Designing a minibinder against FrzB

The target is the bacterial Frizzy aggregation protein FrzB, or possibly one domain of it. The binding site spans several strands and their adjoining loops, where nonpolar side chains lie beside charged ones.

Target sequence: MDLLFFDIGATLYGTDASQVLRIDRALPEDLTLAELGLPHRGNRAIVFDTPEGEAHLKVDAVHGVRSIPVNSLRRMPPTAGAAAYAVGVCLEEARTVLLIDLVETARTQGRH

Starting binder, 89 residues: MNREAVLKFFKEEGYTAKEAIITLIAYVGAVSNSEDDLEFLMEVIENLKNELTPEDVKFLIELARQVFKPKRAEKVVKVLEEVLKELEQ

Co-folded model of the target and the binder:
Amino acid sequence: MDLLFFDIGATLYGTDASQVLRIDRALPEDLTLAELGLPHRGNRAIVFDTPEGEAHLKVDAVHGVRSIPVNSLRRMPPTAGAAAYAVGVCLEEARTVLLIDLVETARTQGRH
Amino acid sequence: MNREAVLKFFKEEGYTAKEAIITLIAYVGAVSNSEDDLEFLMEVIENLKNELTPEDVKFLIELARQVFKPKRAEKVVKVLEEVLKELEQ
Repeated sequence: MDLLFFDIGATLYGTDASQVLRIDRALPEDLTLAELGLPHRGNRAIVFDTPEGEAHLKVDAVHGVRSIPVNSLRRMPPTAGAAAYAVGVCLEEARTVLLIDLVETARTQGRH
Repeated sequence: MNREAVLKFFKEEGYTAKEAIITLIAYVGAVSNSEDDLEFLMEVIENLKNELTPEDVKFLIELARQVFKPKRAEKVVKVLEEVLKELEQ
């Protein structure tokens, strides 16, 4: 599975790269996830598709795409809590990587 | 967090004790601010301790120190260090 790796704050995250359109300069209106920490240094955004169109997630840094064996991935329990955007973990030796669903991230921020 | 549903999920999906604890450390350390979730993690560690090797526990100690803020890390690491003592006796 191809994962795009990125930072928000001090924490490393990953997401399914197949939904990522491009990396752009962040805009003031771009989504953030305060629960994961606010970007402090980055001026980058992950641009991705949603059913409602393109969305942007503001991040501190983008490290690129890596091919990860599926057996290195574990799903988050579906009933772990209200953070539905946190869908799993990647079992990397150096660091545990939290896997984020980008579409669910946008829905969490856009729920009104 | 729904503790019973989470435990059922780990069992039905065939997570090892190490994998279940890694997953909870990641969630509780990076996503949750709930003290109830932290207590659940520590309870899971205690309940699954006999399925861990000393090497697993050493890895989990280092992981908890990386993921949690210092005060929360102290609580989790204390539990893991007691487990390590029990396994190495």

All structures and binding outcomes here are computed predictions, not experimental findings.

At the start, binder V6, F9 and F10 on helix 1 gather around target P77, while binder T23 and Y27 on helix 2 rest against target M76. Binder E13 and E19 form salt bridges with target R75 and R74, respectively. Each design is made from, and compared with, the best one so far, called the parent sequence. All mutations are in the binder, and target residues are marked as such.

1. Q: Do M to I at position 1 and I to M at position 22 make the binder–target association less stable? A: Yes, it is predicted to become less stable. In the parent sequence, M1 at the chain's tip touches target A80, and I22 on helix 2 meets target L91. Both mutations keep a nonpolar side chain but alter its branching. The design cannot be placed reliably on the target, so the cause is unclear.

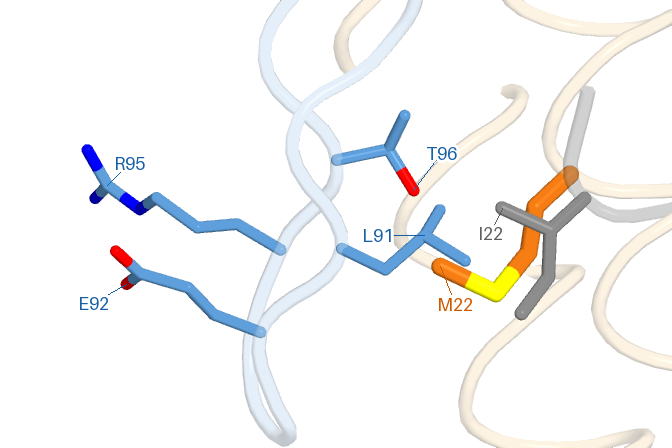
I to M at position 22 is shown near target L91 and T96, with the old side chain gray, the new one orange and target residues blue. Each close-up shows one of several predicted models, with close polar atoms joined by dashes; the discussion ignores those that don't recur across predictions.

2. Q: True or false: E to Y at position 13, T to Y at position 23 and Q to F at position 66 strengthen binding? A: False; predicted binding gets much weaker. No dependable bound arrangement emerges. Y13 lacks the charge that pairs with target R75, and a ring may not fit where the small T23 meets target M76. Q66, on helix 4, only grazes target A94 beforehand.

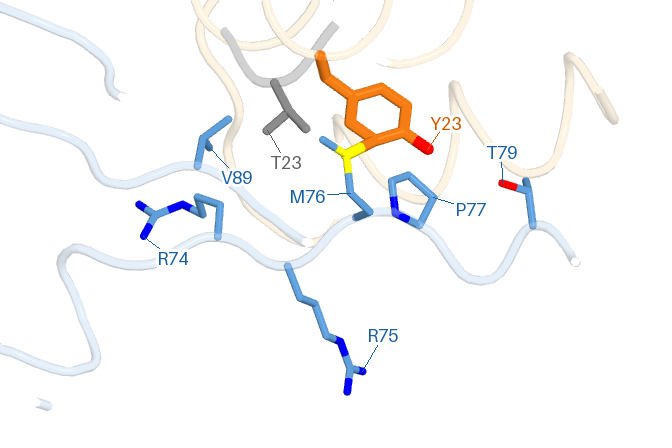
T to Y at position 23 is shown with target R74, M76, P77 and V89.

3. Q: Is the design with F to Y at position 59 and L to A at position 63 better, worse or the same as the parent sequence? A: Better, by prediction. On helix 4, F59 skims target E93, whereas Y59 also brushes target L91 and T96. Position 63 stays in faint contact with target T96. The unchanged Q66 gains a hydrogen bond to the backbone of target T96, perhaps because the helix settles differently. Both mutations enter the parent sequence.

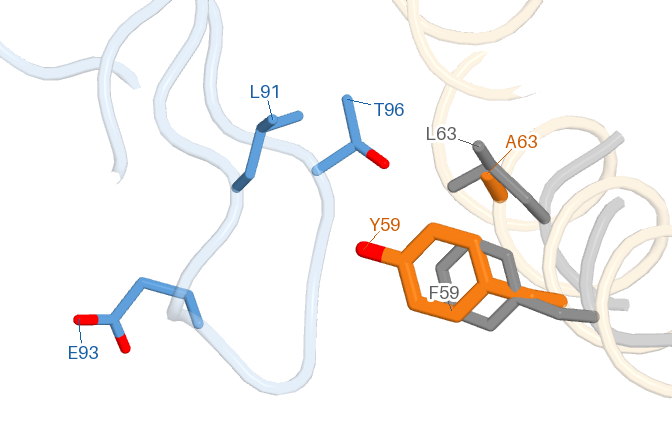
F to Y at position 59 and L to A at position 63 appear beside target L91, E93 and T96.

4. Q: Would Y to F at position 15, E to R at position 19 and Y to G at position 59 make the binder better? A: Probably not; the prediction is far worse. The bound position is uncertain. R19 would put a positive charge where E19 pairs with target R74. F15 lacks the hydroxyl that probably links this binder loop to the backbone of target R75, and glycine may loosen helix 4.

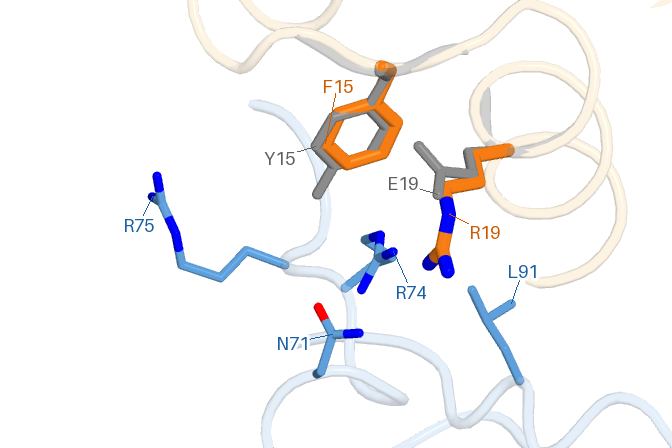
E to R at position 19 and Y to F at position 15 are overlaid on the parent's pose near target R74 and R75.

5. Q: Quick check on A to G at position 5 and F to Y at position 9: gain, loss or wash? A: A predicted loss. F9 lies along target R75 through P78, but Y9 keeps only the prolines, suggesting that the hydroxyl fits poorly. Position 5 trades a faint touch on target P78 for a backbone hydrogen bond to target T79, though glycine may destabilize helix 1. Elsewhere, M1 and V6 gain contacts while E19 and Y27 lose some packing.

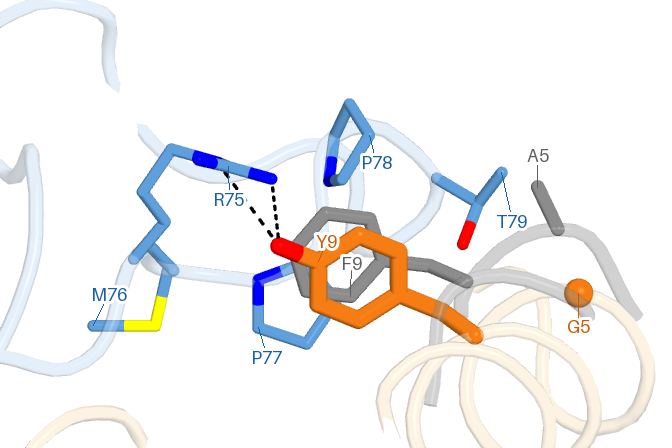
F to Y at position 9 and A to G at position 5 are shown along target R75 through T79.

6. Q: Evaluate F to L at position 9, Y to W at position 15 and A to Q at position 63: better binder, worse or equivalent? A: A much worse predicted binder. With no trustworthy complex, only the old contacts offer clues. Leucine may cover target R75 through P78 less fully, and tryptophan may not reproduce Y15's hydrogen bond to the target backbone. A63 has little contact to lose.

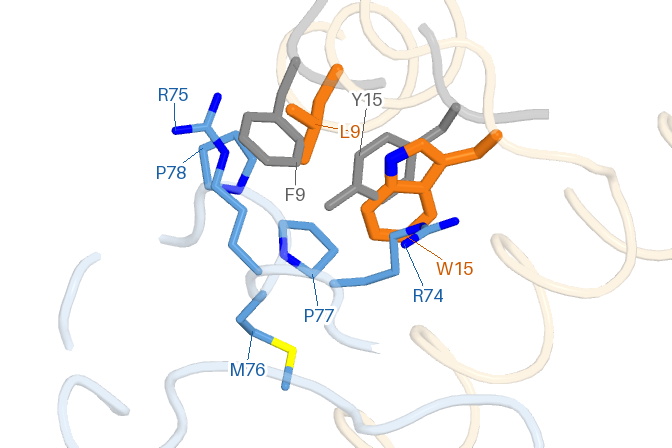
F to L at position 9 and Y to W at position 15 appear with target R74 through P78.

7. Q: Do T to I at position 23, Y to H at position 27 and Q to N at position 66 make association less stable? A: Yes, modelled stability falls. I23 exchanges target M76 for target R74, P77 and V89. Y27 covers target M76, T79 and A83, whereas the smaller H27 only grazes that methionine. N66 loses the hydrogen bond to target T96 and the packing against target R95, plausibly because it is shorter.

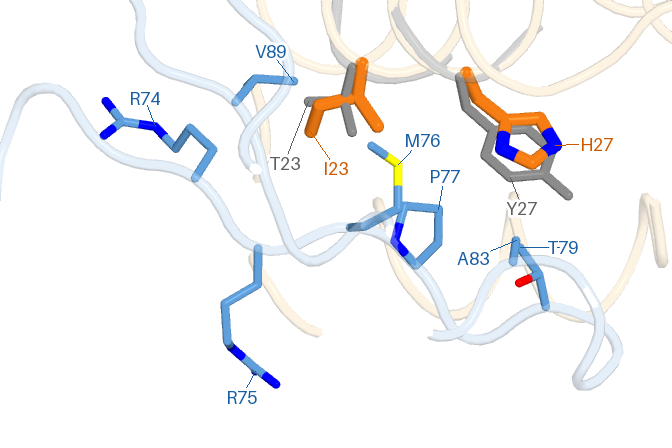
T to I at position 23 and Y to H at position 27 are shown with target M76, P77, T79 and V89.

8. Q: True or false: N to D at position 47, I to L at position 61 and V to M at position 77 strengthen binding? A: False; predicted binding is essentially unchanged. These positions, on helices 3, 4 and 5, make no lasting contact with the target before or after, which probably explains the tolerance. The mutations are not kept.

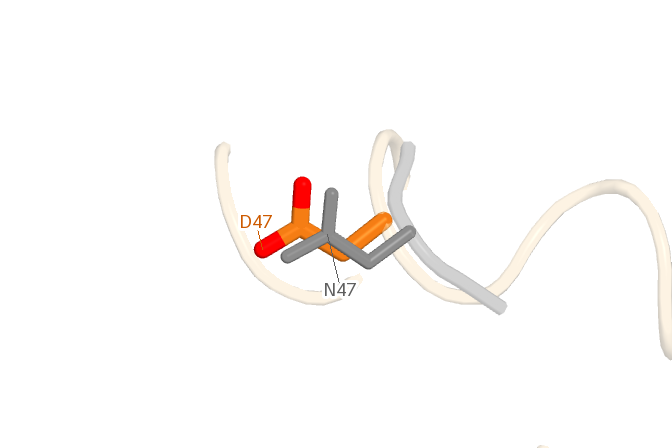
N to D at position 47 is shown, with no target residue near enough to draw.

9. Q: Is the design with E to F at position 13, E to K at position 19 and Q to V at position 66 better, worse or the same? A: Far worse, as computed. It finds no convincing placement. The acids that pair with target R75 and R74 are both gone, and lysine may repel those arginines. Valine also cannot supply a side-chain hydrogen bond to target T96.

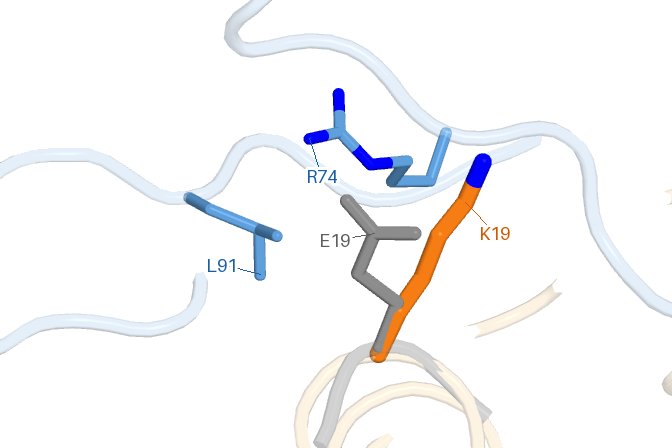
E to K at position 19 appears beside target R74 and L91.

10. Q: Would F to I at position 10, E to W at position 19 and Q to M at position 66 improve the binder? A: Probably not; it is predicted to be much worse. The new contacts cannot be assigned with confidence. The mutations remove a ring from target P77, an acid from target R74 and a hydrogen-bonding amide from target T96. Nonpolar replacements apparently do not compensate.

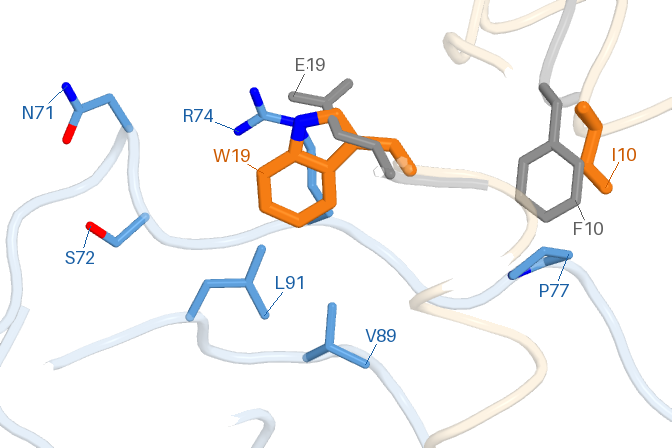
E to W at position 19 and F to I at position 10 are shown with target R74, P77 and L91.

11. Q: Quick check on V to A at position 6, Y to F at position 27 and V to F at position 67: gain, loss or wash? A: A large predicted gain. A6 still meets target P77, and F27 keeps target M76, T79 and A83. On helix 4, V67 scarcely reaches target T96, but F67 sits against target T11 and T96. M1 also gains target P77, and V31 gains target A86. The larger ring at position 67 may fill unused space, though its effect is not isolated. All three mutations join the parent sequence.

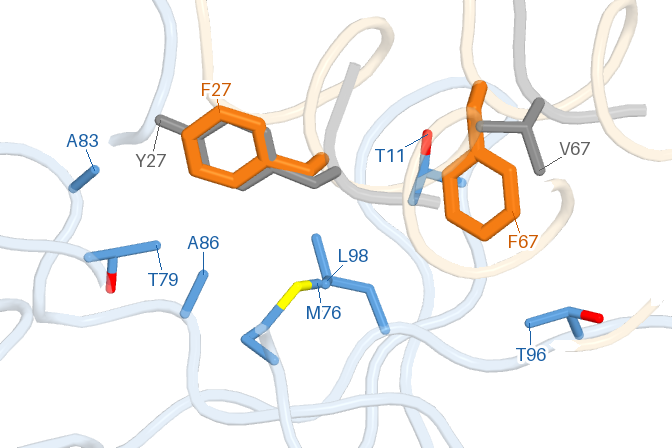
Y to F at position 27 and V to F at position 67 appear with target T11, M76, T79, A83 and T96.

12. Q: Evaluate A to G at position 6, F to R at position 9 and E to A at position 19: better binder, worse or equivalent? A: Far worse in the prediction. G6 retains only slight contact with target P77, and A19 cannot form the salt bridge to target R74. R9 hydrogen-bonds to the backbone of target M76 but brings positive charge close to target R75. Poor charge matching may outweigh the new contacts that N2 and A5 make with target P78.

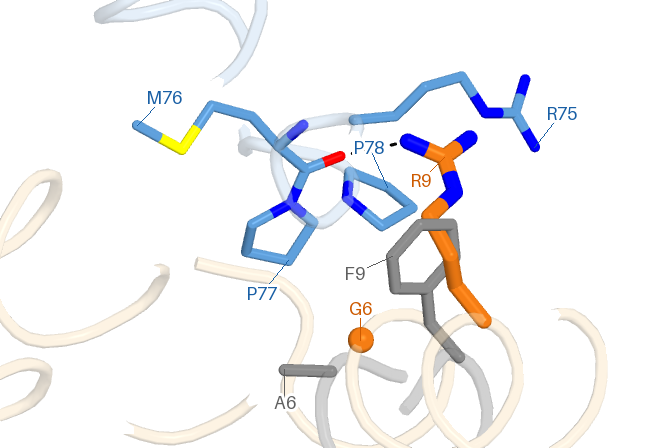
F to R at position 9 and A to G at position 6 are shown along target R75 through P78.

13. Q: Do A to K at position 30 and V to F at position 31 make association less stable? A: Yes, it is expected to be less stable. On helix 2, K30 replaces faint contacts with hydrogen bonds to target T11, Y13 and the L36 backbone. F31 keeps target Y85, A86 and L98 but loses target A83. Packing shifts elsewhere too, with F27 losing target T79. The added bulk may disturb how the helix sits.

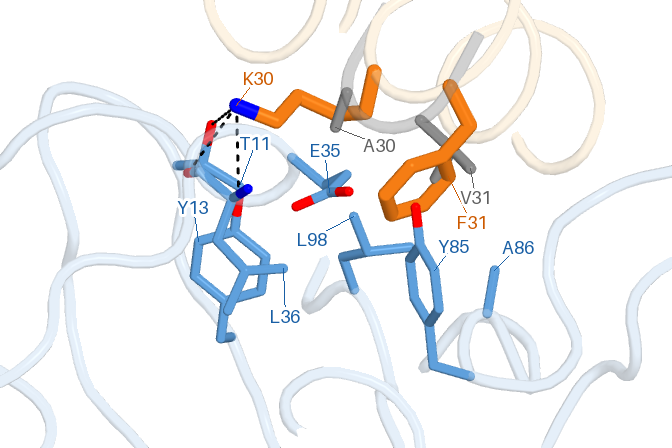
V to F at position 31 and A to K at position 30 appear with target T11, Y13, Y85 and L98.

14. Q: True or false: N to D at position 2 and V to F at position 31 strengthen binding? A: False; computed binding is far weaker. Loop position 2 has no persistent target contact either way. F31 keeps valine's partners and adds target E35 and L36, but F27 loses target A83 and M1 loses target P77. Both designs containing F31 lose ground, suggesting crowding, although neither tests it alone.

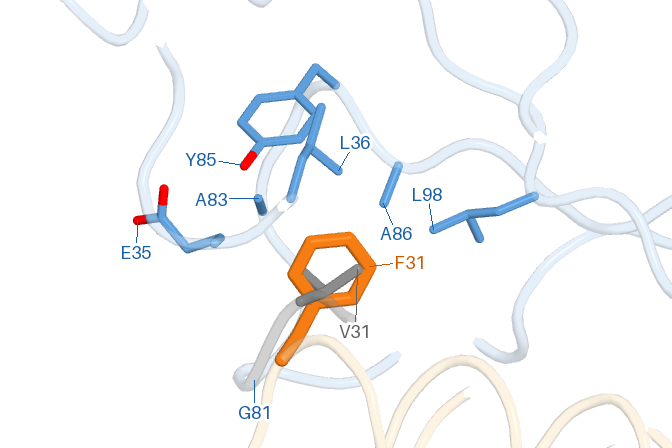
V to F at position 31 is shown among target E35, L36, A83, Y85, A86 and L98.

15. Q: Is the design with A to P at position 30 and F to Y at position 67 better, worse or the same? A: Worse, by prediction. P30 rests more firmly on target L98, while Y67 keeps the ring's packing and adds hydrogen bonds to the backbone of target T96 and L98. These contacts do not explain the loss. Proline may distort helix 2, or burying the hydroxyl may cost more than it returns.

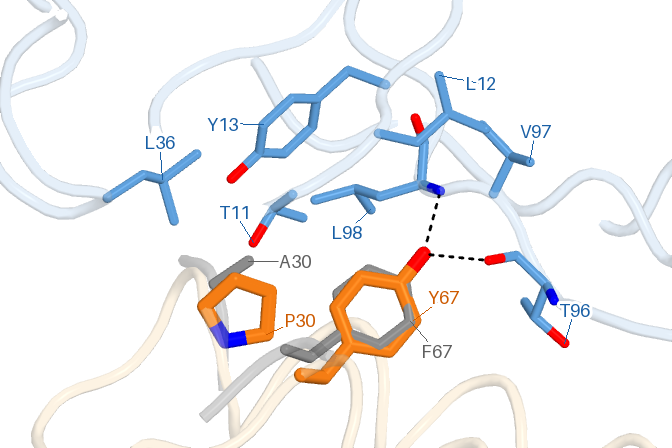
F to Y at position 67 and A to P at position 30 appear with target T11, T96 and L98.

16. Q: Would E to M at position 19, Y to P at position 59 and F to I at position 67 make the binder better? A: Probably not; modelled binding is much worse. M19 touches target R74 and L91 but forms no salt bridge. In the current parent sequence, Y59 hydrogen-bonds to target T96 and the backbone of target E92 and R95; proline loses all of this and may bend helix 4. I67 keeps target T96 but misses target T11.

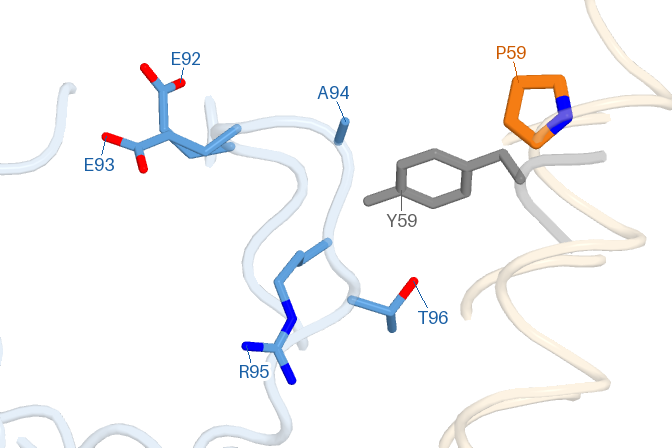
Y to P at position 59 is shown beside target E92 through T96.

17. Q: Quick check on F to L at position 27 and F to S at position 67: gain, loss or wash? A: A large predicted loss. L27 keeps target M76 but trades target T79 and A83 for target P77 and L98. S67 gives up the packing against target T11 and T96. The binder shifts, and Y15 loses its hydrogen bond to target R75, suggesting that one or both rings help hold it in place.

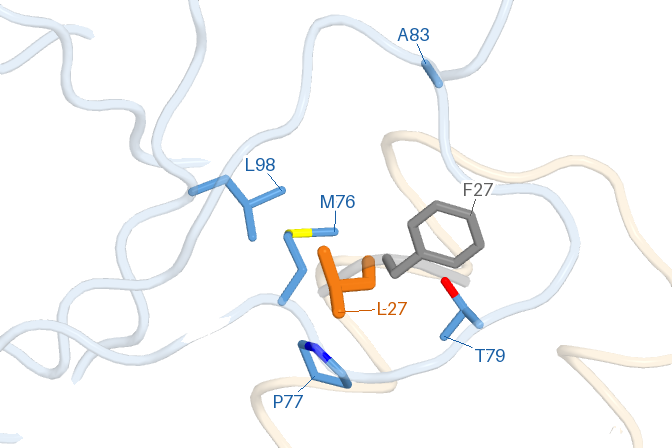
F to L at position 27 appears with target M76, P77, T79, A83 and L98.

18. Q: Evaluate Q to S at position 66, F to N at position 67 and K to R at position 69: better binder, worse or equivalent? A: A far worse predicted binder. S66 loses the hydrogen bond to target T96, which N67 only brushes. Loop position 69 loses a marginal contact with target E35, and V31 and Y59 also shed contacts. The shorter side chains probably leave helix 4 poorly seated, and the parent sequence stands.

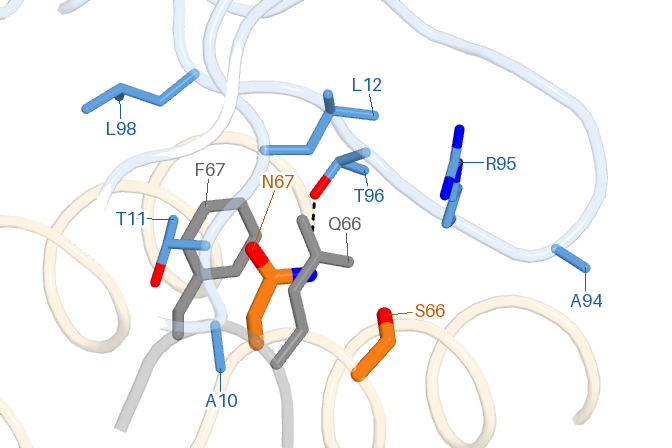
F to N at position 67 and Q to S at position 66 are shown with target T11, R95 and T96.

The best overall is design 11, which is predicted to bind far better than the start and has a confidently modelled interface. It carries F to Y at position 59 and L to A at position 63 from design 3, plus V to A at position 6, Y to F at position 27 and V to F at position 67.

Final sequence: MNREAALKFFKEEGYTAKEAIITLIAFVGAVSNSEDDLEFLMEVIENLKNELTPEDVKYLIEAARQFFKPKRAEKVVKVLEEVLKELEQ

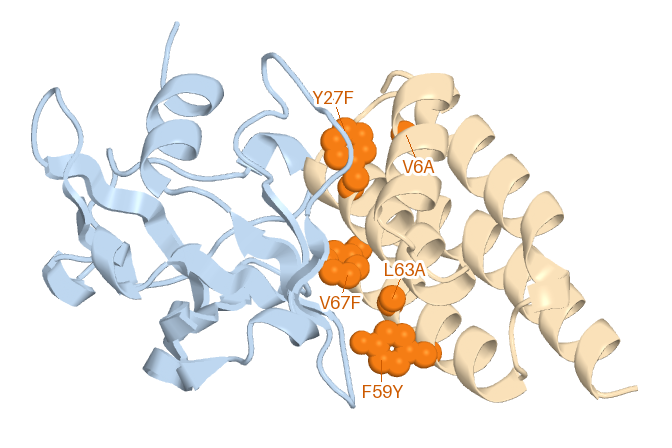
The whole final complex shows the target in pale blue, the binder in pale orange and side chains that differ from the start as orange spheres.

What does FrzB want from a binder? Because mutations come in groups, each position's preference is an inference. The predictions favor nonpolar cover over the target loop from M76 to T79, supplied mainly by binder F9, F10 and F27, with the smaller A6 and T23 alongside. They favor acids at binder positions 13 and 19, facing target R75 and R74, and a tyrosine at position 15 that can hydrogen-bond to the target backbone. Every design that replaces E19 fares far worse.

Around target T96, the predictions favor hydrogen bonding from binder Y59 and Q66, with a nonpolar aromatic ring at position 67 reaching target T11. A compact valine at binder position 31 suits target A83, Y85, A86 and L98. They disfavor positive charge near the target arginines, smaller replacements for the rings at positions 27 and 67, extra bulk at positions 30 and 31, and glycine or proline in the contacting helices. Added contacts alone do not ensure better predicted binding.